A nanobody against deoxyribose-phosphate aldolase

The surface this nanobody covers on deoxyribose-phosphate aldolase from Corynebacterium poyangense draws on both ends of the target sequence. The N-terminal loop and an early helix form one part, and a loop, helix and strand near the C-terminus form the other.

Target sequence: MSQFPTAFTHPEACREDLKNVLDAHLSELISSPSPQLWVPPDLLPVTAQAQESGLVPGSFAGFPHGHHDTLVKAAEARLAVQHGAGAIAVVLPPDLRQDPNAALSELVMLREAVPQPVRLSLLLTGTGSGSQELLRMSARAGVDSVILQVEHAQPPTLELKVLQETALGLELFAPLSQALEVSSWPNVQRCWWQSD

Starting nanobody: QVQLVEYGGGSVQAGGYLRLSCVASGSSRIILVMGWYRQAPGKERELVASITIRGTTNYADSVKGRFTISRDNAKNTVYLQMNSLKPEDTAVYYCAAILFSPSPEPYWGQGTQVTVSS

The predicted pose of the binder on its target:
């Protein structure tokens, strides 16, 4: 286990893993902009005491594969916010990523379930998965950023022009061992580190 | 702010060796990753090697098996042992560091020249 993940995306991540990071690094975390780390919804209660010190975690809806009913994702997101999440990252299944109107419908429902000021991000888990129309529909739905989950040090294929034309930020979940390589990618605003 | 200072550059004949070091000072934040980039004249800067605070390493294909990166966390120092040097390794070598922060921007050293003569 890496001692310092800030994106708890590994399937085996557990309460002890999160407790170890909070016990060792809370002061560094809360001195950074929120969300300071991303945790699965069932681990949010572990952060309750840290939230009293100023931590604002992010959490997921439909992670990792997005094959959930839209209403299930909306309920997951709302419960995460009730447990103190200030940001939600939503995963779309492949069919929705290739159907921007259907994606818009789901993202609008998610935005309604977690209204601003909760941040809403679209989480993309593959290379080349962010078409121009998907990005435009995401911005139209009120999505604040796109998060790319990096599996290997492959540059994003996202349309940079669309990111510049919209308010969408570009952010990463990346393995810490890839940190120096991904730092050379254009337009990346933020990173959170995954266990290797 | 964090300052990175490189040591150990110089000139060597092909087949020789050098050891670079980089000392980080002035950081109040944990340094998660340290590593080395290089830039030859007229070429883009490329990652050579990196090492995480836990000791996980990553190497460019062009140096794998010849270069070894290591780290002393107590001294905030990273080392690059460069063996079997080739003229193609001639470049300015830059130390880089990623701190415990969401920002992807690394801190950079000023660089040290490595010249390998044939």
């Amino acid at each position: 286990m890496s001692q310092f993940p800030t994106a708890f995306t590994h399937p085996e991540a557990c309460r002890e893993d999160l407790k170890n990071v909070l016990d060792a690094h809370l002061s560094e975390l809360i001195s950074s902009p929120s969300p300071q780390l991303w945790v699965p919804p069932d681990l949010l209660p572990v952060t309750a005491q840290a939230q009293e010190s100023g931590l604002v975690p992010g959490s997921f809806a439909g992670f990792p594969h997005g094959h959930h009913d839209t209403l299930v994702k909306a309920a997951e997101a709302r419960l995460a916010v009730q447990h103190g999440a200030g940001a939600i990252a939503v995963v779309l299944p492949p069919d929705l990523r290739q159907d921007p109107n259907a994606a818009l419908s789901e993202l609008v429902m998610l935005r309604e379930a977690v209204p601003q000021p909760v941040r809403l991000s679209l989480l993309l888990t593959g290379t080349g998965s962010g078409s121009q129309e998907l990005l435009r529909m995401s911005a139209r739905a009120g999505v604040d950023s796109v998060i790319l989950q990096v599996e290997h040090a492959q540059p994003p294929t996202l349309e940079l022009k669309v990111l510049q034309e919209t308010a969408l930020g570009l952010e990463l979940f990346a393995p810490l061992s890839q940190a120096l390589e991904v730092s050379s990618w254009p337009n990346v605003q933020r990173c959170w580190w995954q266990s290797d | 702010q964090v300052q990175l200072v490189e040591y150990g550059g110089g000139s060597v004949q092909a087949g020789g060796y050098l050891r670079l070091s980089c000392v980080a000072s002035g950081s109040s934040r944990i340094i998660l990753v340290m590593g080395w980039y290089r830039q030859a004249p007229g070429k883009e800067r490329e990652l050579v090697a990196s090492i995480t605070i836990r000791g996980t390493t990553n190497y460019a294909d062009s140096v794998k098996g010849r270069f070894t990166i290591s780290r002393d966390n107590a001294k905030n120092t990273v080392y690059l042992q460069m063996n079997s040097l080739k003229p193609e390794d001639t470049a300015v070598y830059y130390c880089a560091a990623i701190l415990f922060s969401p920002s992807p921007e690394p801190y950079w050293g000023q660089g040290t020249q490595v010249t390998v003569s044939s």

Numbering runs sequentially along each chain, without an antibody numbering scheme. At the start, the binder's CDR1, CDR2 and CDR3 loops all reach target Phe4, while framework and loop residues gather around target Leu180. All structures and outcomes here are computed, with each replacement's effect inferred from a modelled interface rather than measured. Each step makes one replacement in the template, the best design so far.

Step 1. The replacement p.Phe100Val, in CDR3, is expected to leave the complex about as strong as before. Phenylalanine spans target Phe4, Thr6, His25, Glu28 and Leu29, whereas valine reaches only the helix residues His25, Glu28 and Leu29. Elsewhere, binder Arg29 gains a salt bridge to target Glu28 and binder Ile98 meets target Trp193, which may offset the shorter reach. The template keeps Phe100.

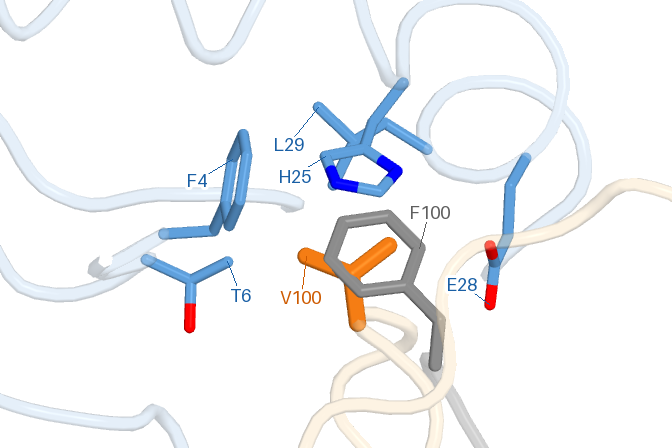
The p.Phe100Val replacement, with the old side chain in gray, the new one in orange, and target Phe4, Thr6, His25, Glu28 and Leu29 in blue. Here and below, any dashes link polar atoms that lie close in one sampled model; only those that persist from model to model count as bonds in the text.

Step 2. Under p.Arg29Leu, in CDR1, the predicted interface becomes neither stronger nor weaker. Arginine donates a hydrogen bond to target Ser31, while leucine has no polar side-chain group and finds no lasting partner. The bond seems dispensable, plausibly because water can satisfy an exposed serine just as well. Arg29 stays.

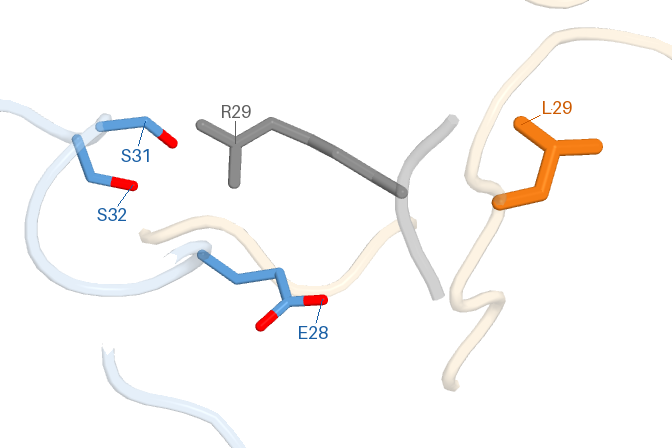
The p.Arg29Leu replacement near target Glu28, Ser31 and Ser32.

Step 3. The p.Pro106Tyr variant, altered in CDR3, is predicted to bind less tightly than the template. Proline rests against target Ser183, but tyrosine makes no consistent contact with the target. The long aromatic side chain may be a poor shape for a spot where a compact one sits close to the helix. Pro106 is retained.

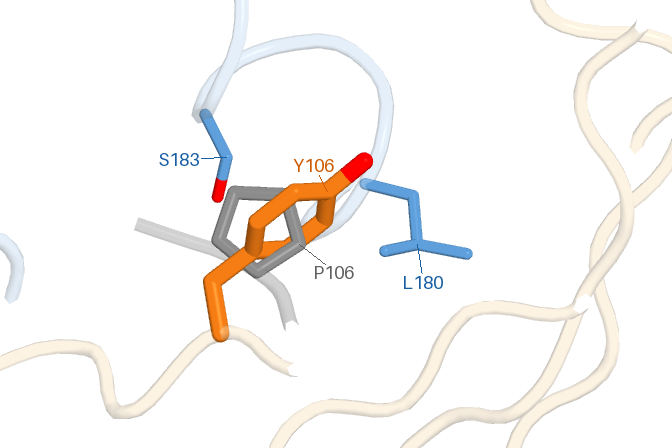
The p.Pro106Tyr replacement beside target Leu180 and Ser183.

Step 4. In CDR2, p.Ile53Trp is expected to weaken the complex. Both side chains touch target Phe4, so the larger ring brings no new partner. Meanwhile, binder Leu47 loses target Glu181 and binder Ser50 loses target Leu180, suggesting that the extra bulk nudges the nanobody away from that helix. The template keeps Ile53.

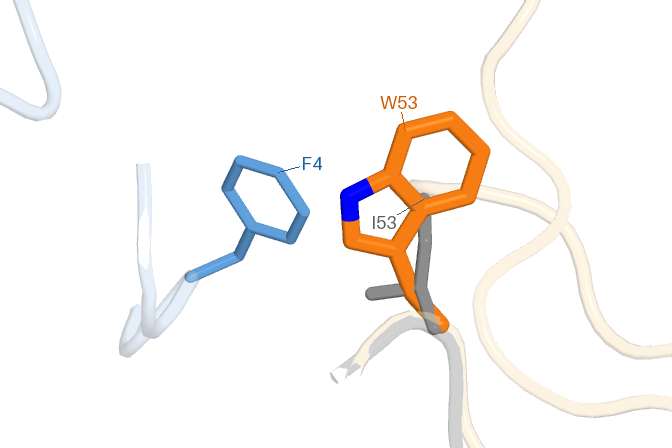
The p.Ile53Trp replacement next to target Phe4.

Step 5. With p.Gly55Arg, also in CDR2, the modelled interface is about as strong as the template's. Neither glycine nor arginine stays in touch with the target. The position probably faces solvent, where a long, charged side chain costs little and earns little. Gly55 remains.

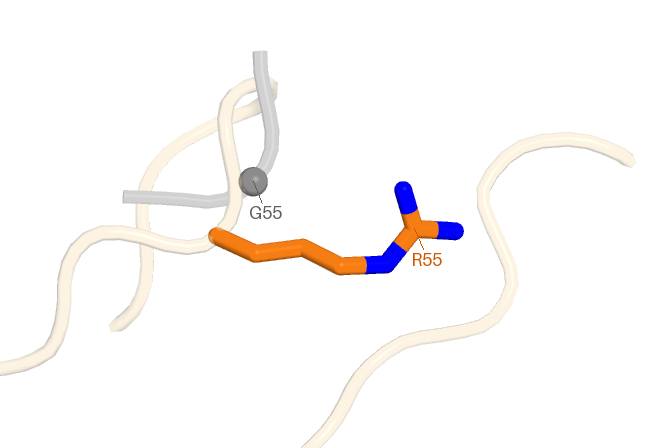
The p.Gly55Arg replacement, with no target residue near enough to draw.

Step 6. The p.Thr52Gly variant is predicted to bind far less tightly than the template. This CDR2 threonine lies against target Leu176 and Ser177, and with glycine the complex can no longer be modelled reliably, so there are no new contacts to inspect. Removing the side chain probably takes away a close fit to the target loop, and it may also loosen CDR2. Thr52 stays.

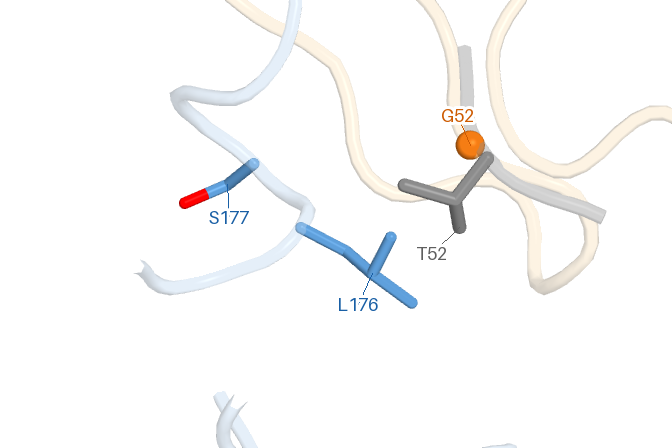
The p.Thr52Gly replacement at target Leu176 and Ser177.

Step 7. Back in CDR3, p.Pro102Trp is expected to give a weaker complex. Tryptophan keeps proline's contacts with target Ser32 and Arg190 and adds target Pro33, though binder Arg54 loses target Gln3. The wider reach does not pay off, perhaps because proline's backbone constraint helps shape the loop. The template keeps Pro102.

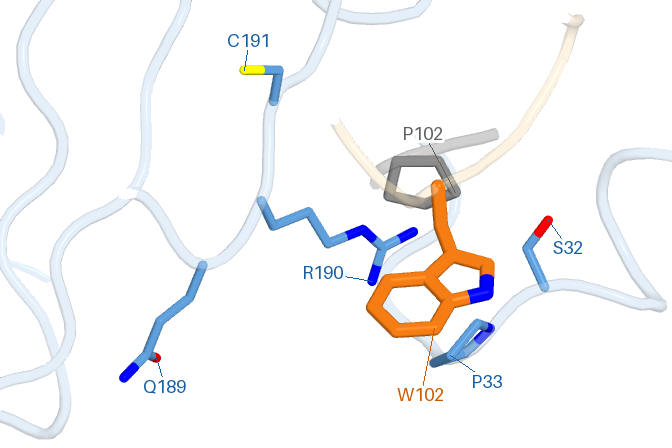
The p.Pro102Trp replacement among target Ser32, Pro33, Gln189, Arg190 and Cys191.

Step 8. Under p.Asn58Thr, in CDR2, the predicted interface becomes stronger. Asparagine only grazes target Ser177, Gln178 and Glu181, while threonine settles against Ser177. A compact, β-branched side chain may fit this small polar residue better than a more mobile amide does. Thr58 is carried forward in the new template.

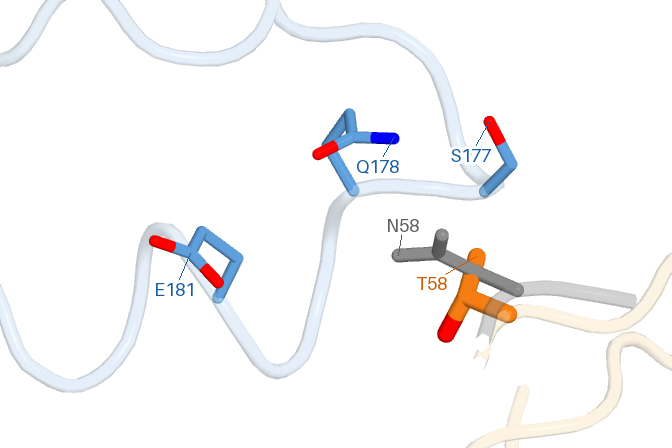
The p.Asn58Thr replacement near target Ser177, Gln178 and Glu181.

Step 9. The p.Pro106Ile variant is expected to bind about as well as the template. Isoleucine keeps proline's contact with target Ser183 and extends to target Leu180 and Ser184. Together with the tyrosine result, this suggests that the position needs no proline as such, and that an aliphatic side chain able to stay on Ser183 will do. The added contacts bring no clear gain, so Pro106 stays.

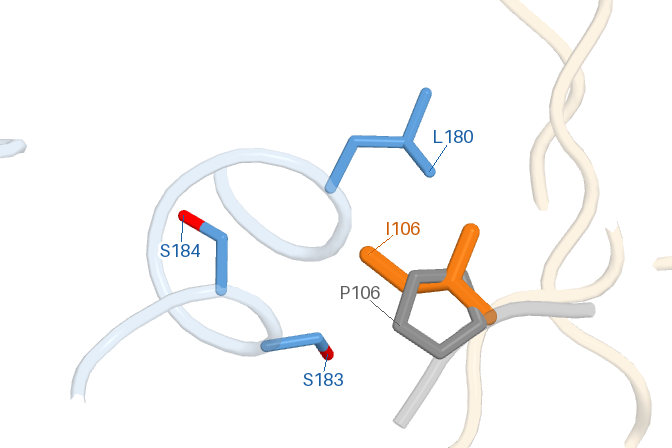
The p.Pro106Ile replacement beside target Leu180, Ser183 and Ser184.

Step 10. The CDR2 replacement p.Ser50His is expected to weaken the complex greatly. In this template, serine only brushes target Ser177 and Leu180, and with histidine no dependable binding arrangement emerges. A likely reading is that the space is too tight for an imidazole ring: a residue can touch very little and still matter by being small. Ser50 is retained.

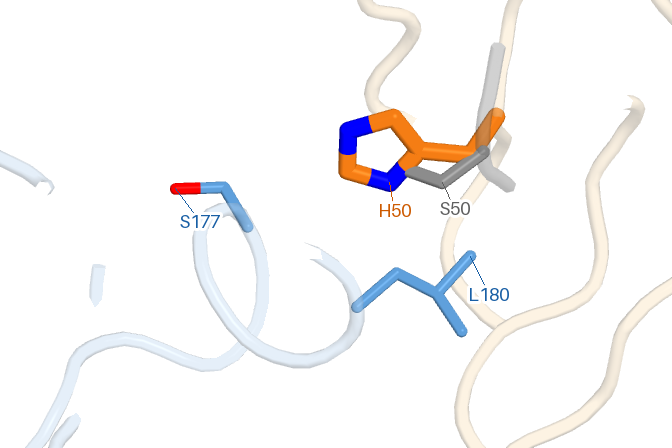
The p.Ser50His replacement by target Ser177 and Leu180.

Step 11. With p.Phe100Ile, the computed interface comes out neither stronger nor weaker. Isoleucine touches target Thr6, His25, Glu28 and Leu29, just as phenylalanine does in the current template. Nearby, binder Pro104 gains a backbone hydrogen bond to target Ser183 but loses target Cys191. As with valine, a branched hydrophobic side chain seems able to stand in for the ring. The template keeps Phe100.

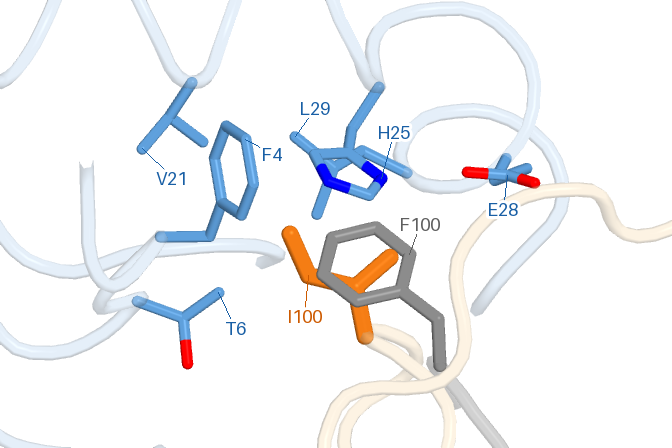
The p.Phe100Ile replacement among target Phe4, Thr6, Val21, His25, Glu28 and Leu29.

Step 12. The p.Phe100Met variant is predicted to bind much more weakly than the template. Methionine keeps target Thr6, His25 and Leu29 and reaches Phe4, but it loses Glu28, which phenylalanine, valine and isoleucine all touch. That difference hardly explains so large a drop. Possibly the site prefers a rigid or branched shape to a flexible, unbranched one, even when both are hydrophobic. Phe100 stays.

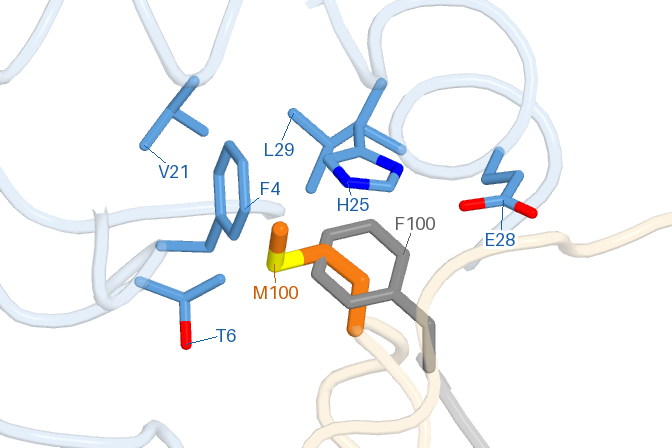
The p.Phe100Met replacement among target Phe4, Thr6, Val21, His25, Glu28 and Leu29.

Step 13. The replacement p.Pro102Glu is expected to weaken the complex. In the current template, proline touches target Ser32, Pro33 and Arg190, and its backbone hydrogen-bonds to that of target Cys191. Glutamate keeps Pro33 and forms a hydrogen bond to Ser32, but it loses the Cys191 bond and leaves Arg190 despite their opposite charges. Binder Leu32 and Ile53 also come away from target Phe4. With tryptophan faring worse too, proline's rigidity looks useful, and Pro102 remains.

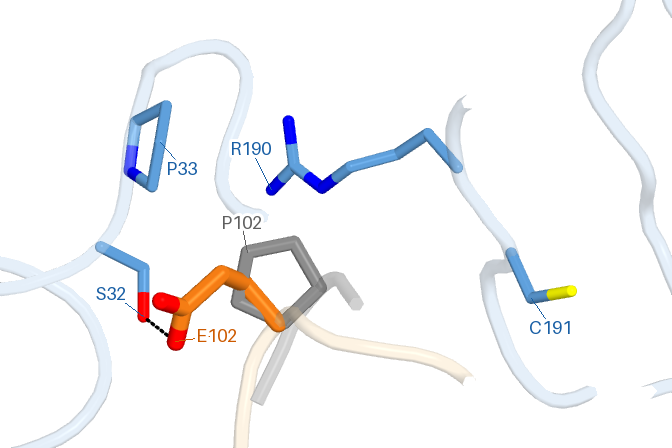
The p.Pro102Glu replacement near target Ser32, Pro33, Arg190 and Cys191.

Step 14. Under p.Ile30Ser, in CDR1, the predicted interface grows stronger. Isoleucine leans on target His25, which serine only skims, and binder Pro104 loses target Cys191. These contacts do not explain the gain, though a small polar residue may be easier to accommodate beside the histidine. Ser30 joins Thr58 in the template.

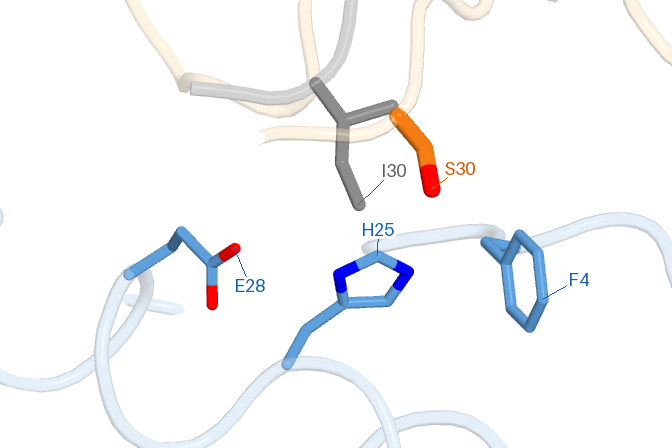
The p.Ile30Ser replacement near target Phe4, His25 and Glu28.

Step 15. The p.Arg54Gly variant, altered in CDR2, is predicted to bind more tightly than the template. Arginine lies along target Ser2 and Gln3, whereas glycine makes only a glancing contact with Ser2. Again the gain comes with less contact. Holding a long, charged side chain against an uncharged and probably mobile stretch may cost more than it returns, or glycine may ease the turn in CDR2. Gly54 is carried forward.

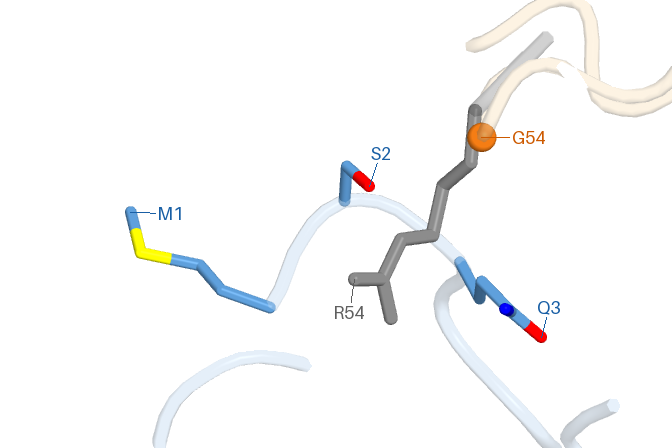
The p.Arg54Gly replacement beside target Met1, Ser2 and Gln3.

The best design overall is p.Ile30Ser/p.Arg54Gly/p.Asn58Thr. Its interface is modelled with confidence, and it is predicted to bind far better than the starting nanobody.

Final nanobody: QVQLVEYGGGSVQAGGYLRLSCVASGSSRSILVMGWYRQAPGKERELVASITIGGTTTYADSVKGRFTISRDNAKNTVYLQMNSLKPEDTAVYYCAAILFSPSPEPYWGQGTQVTVSS

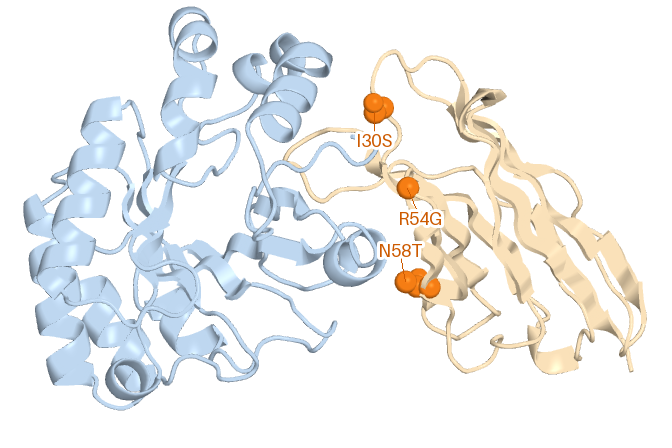
The final complex, with the target in pale blue, the binder in pale orange and the side chains that differ from the start as orange spheres.

What this target wants, going by the predictions, is hydrophobic cover and a close fit. Target Leu176 and Leu180 are covered between them by binder Leu32, Val33, Tyr37, Leu47 and Ile98, with Tyr37 also hydrogen-bonding to the Leu180 backbone. Those binder residues are never varied, so their importance rests on contacts alone. Around target Ser177, the predictions favor small side chains: threonine at binder positions 52 and 58, and serine at 50. Stripping 52 down to glycine or enlarging 50 to histidine carries a large predicted cost.

Target Phe4 is met by binder Ser30, Leu32, Ile53 and Phe100. The predictions favor isoleucine over tryptophan at 53, and phenylalanine, isoleucine or valine over methionine at 100, which also covers target His25, Glu28 and Leu29. Further along CDR3, they prefer proline to tryptophan or glutamate at 102, and proline or isoleucine to tyrosine at 106. They are indifferent to the replacements tried at 29 and 55, and favor trimming 30 to serine and 54 to glycine. Above all, they argue against adding bulk simply to reach more of the target.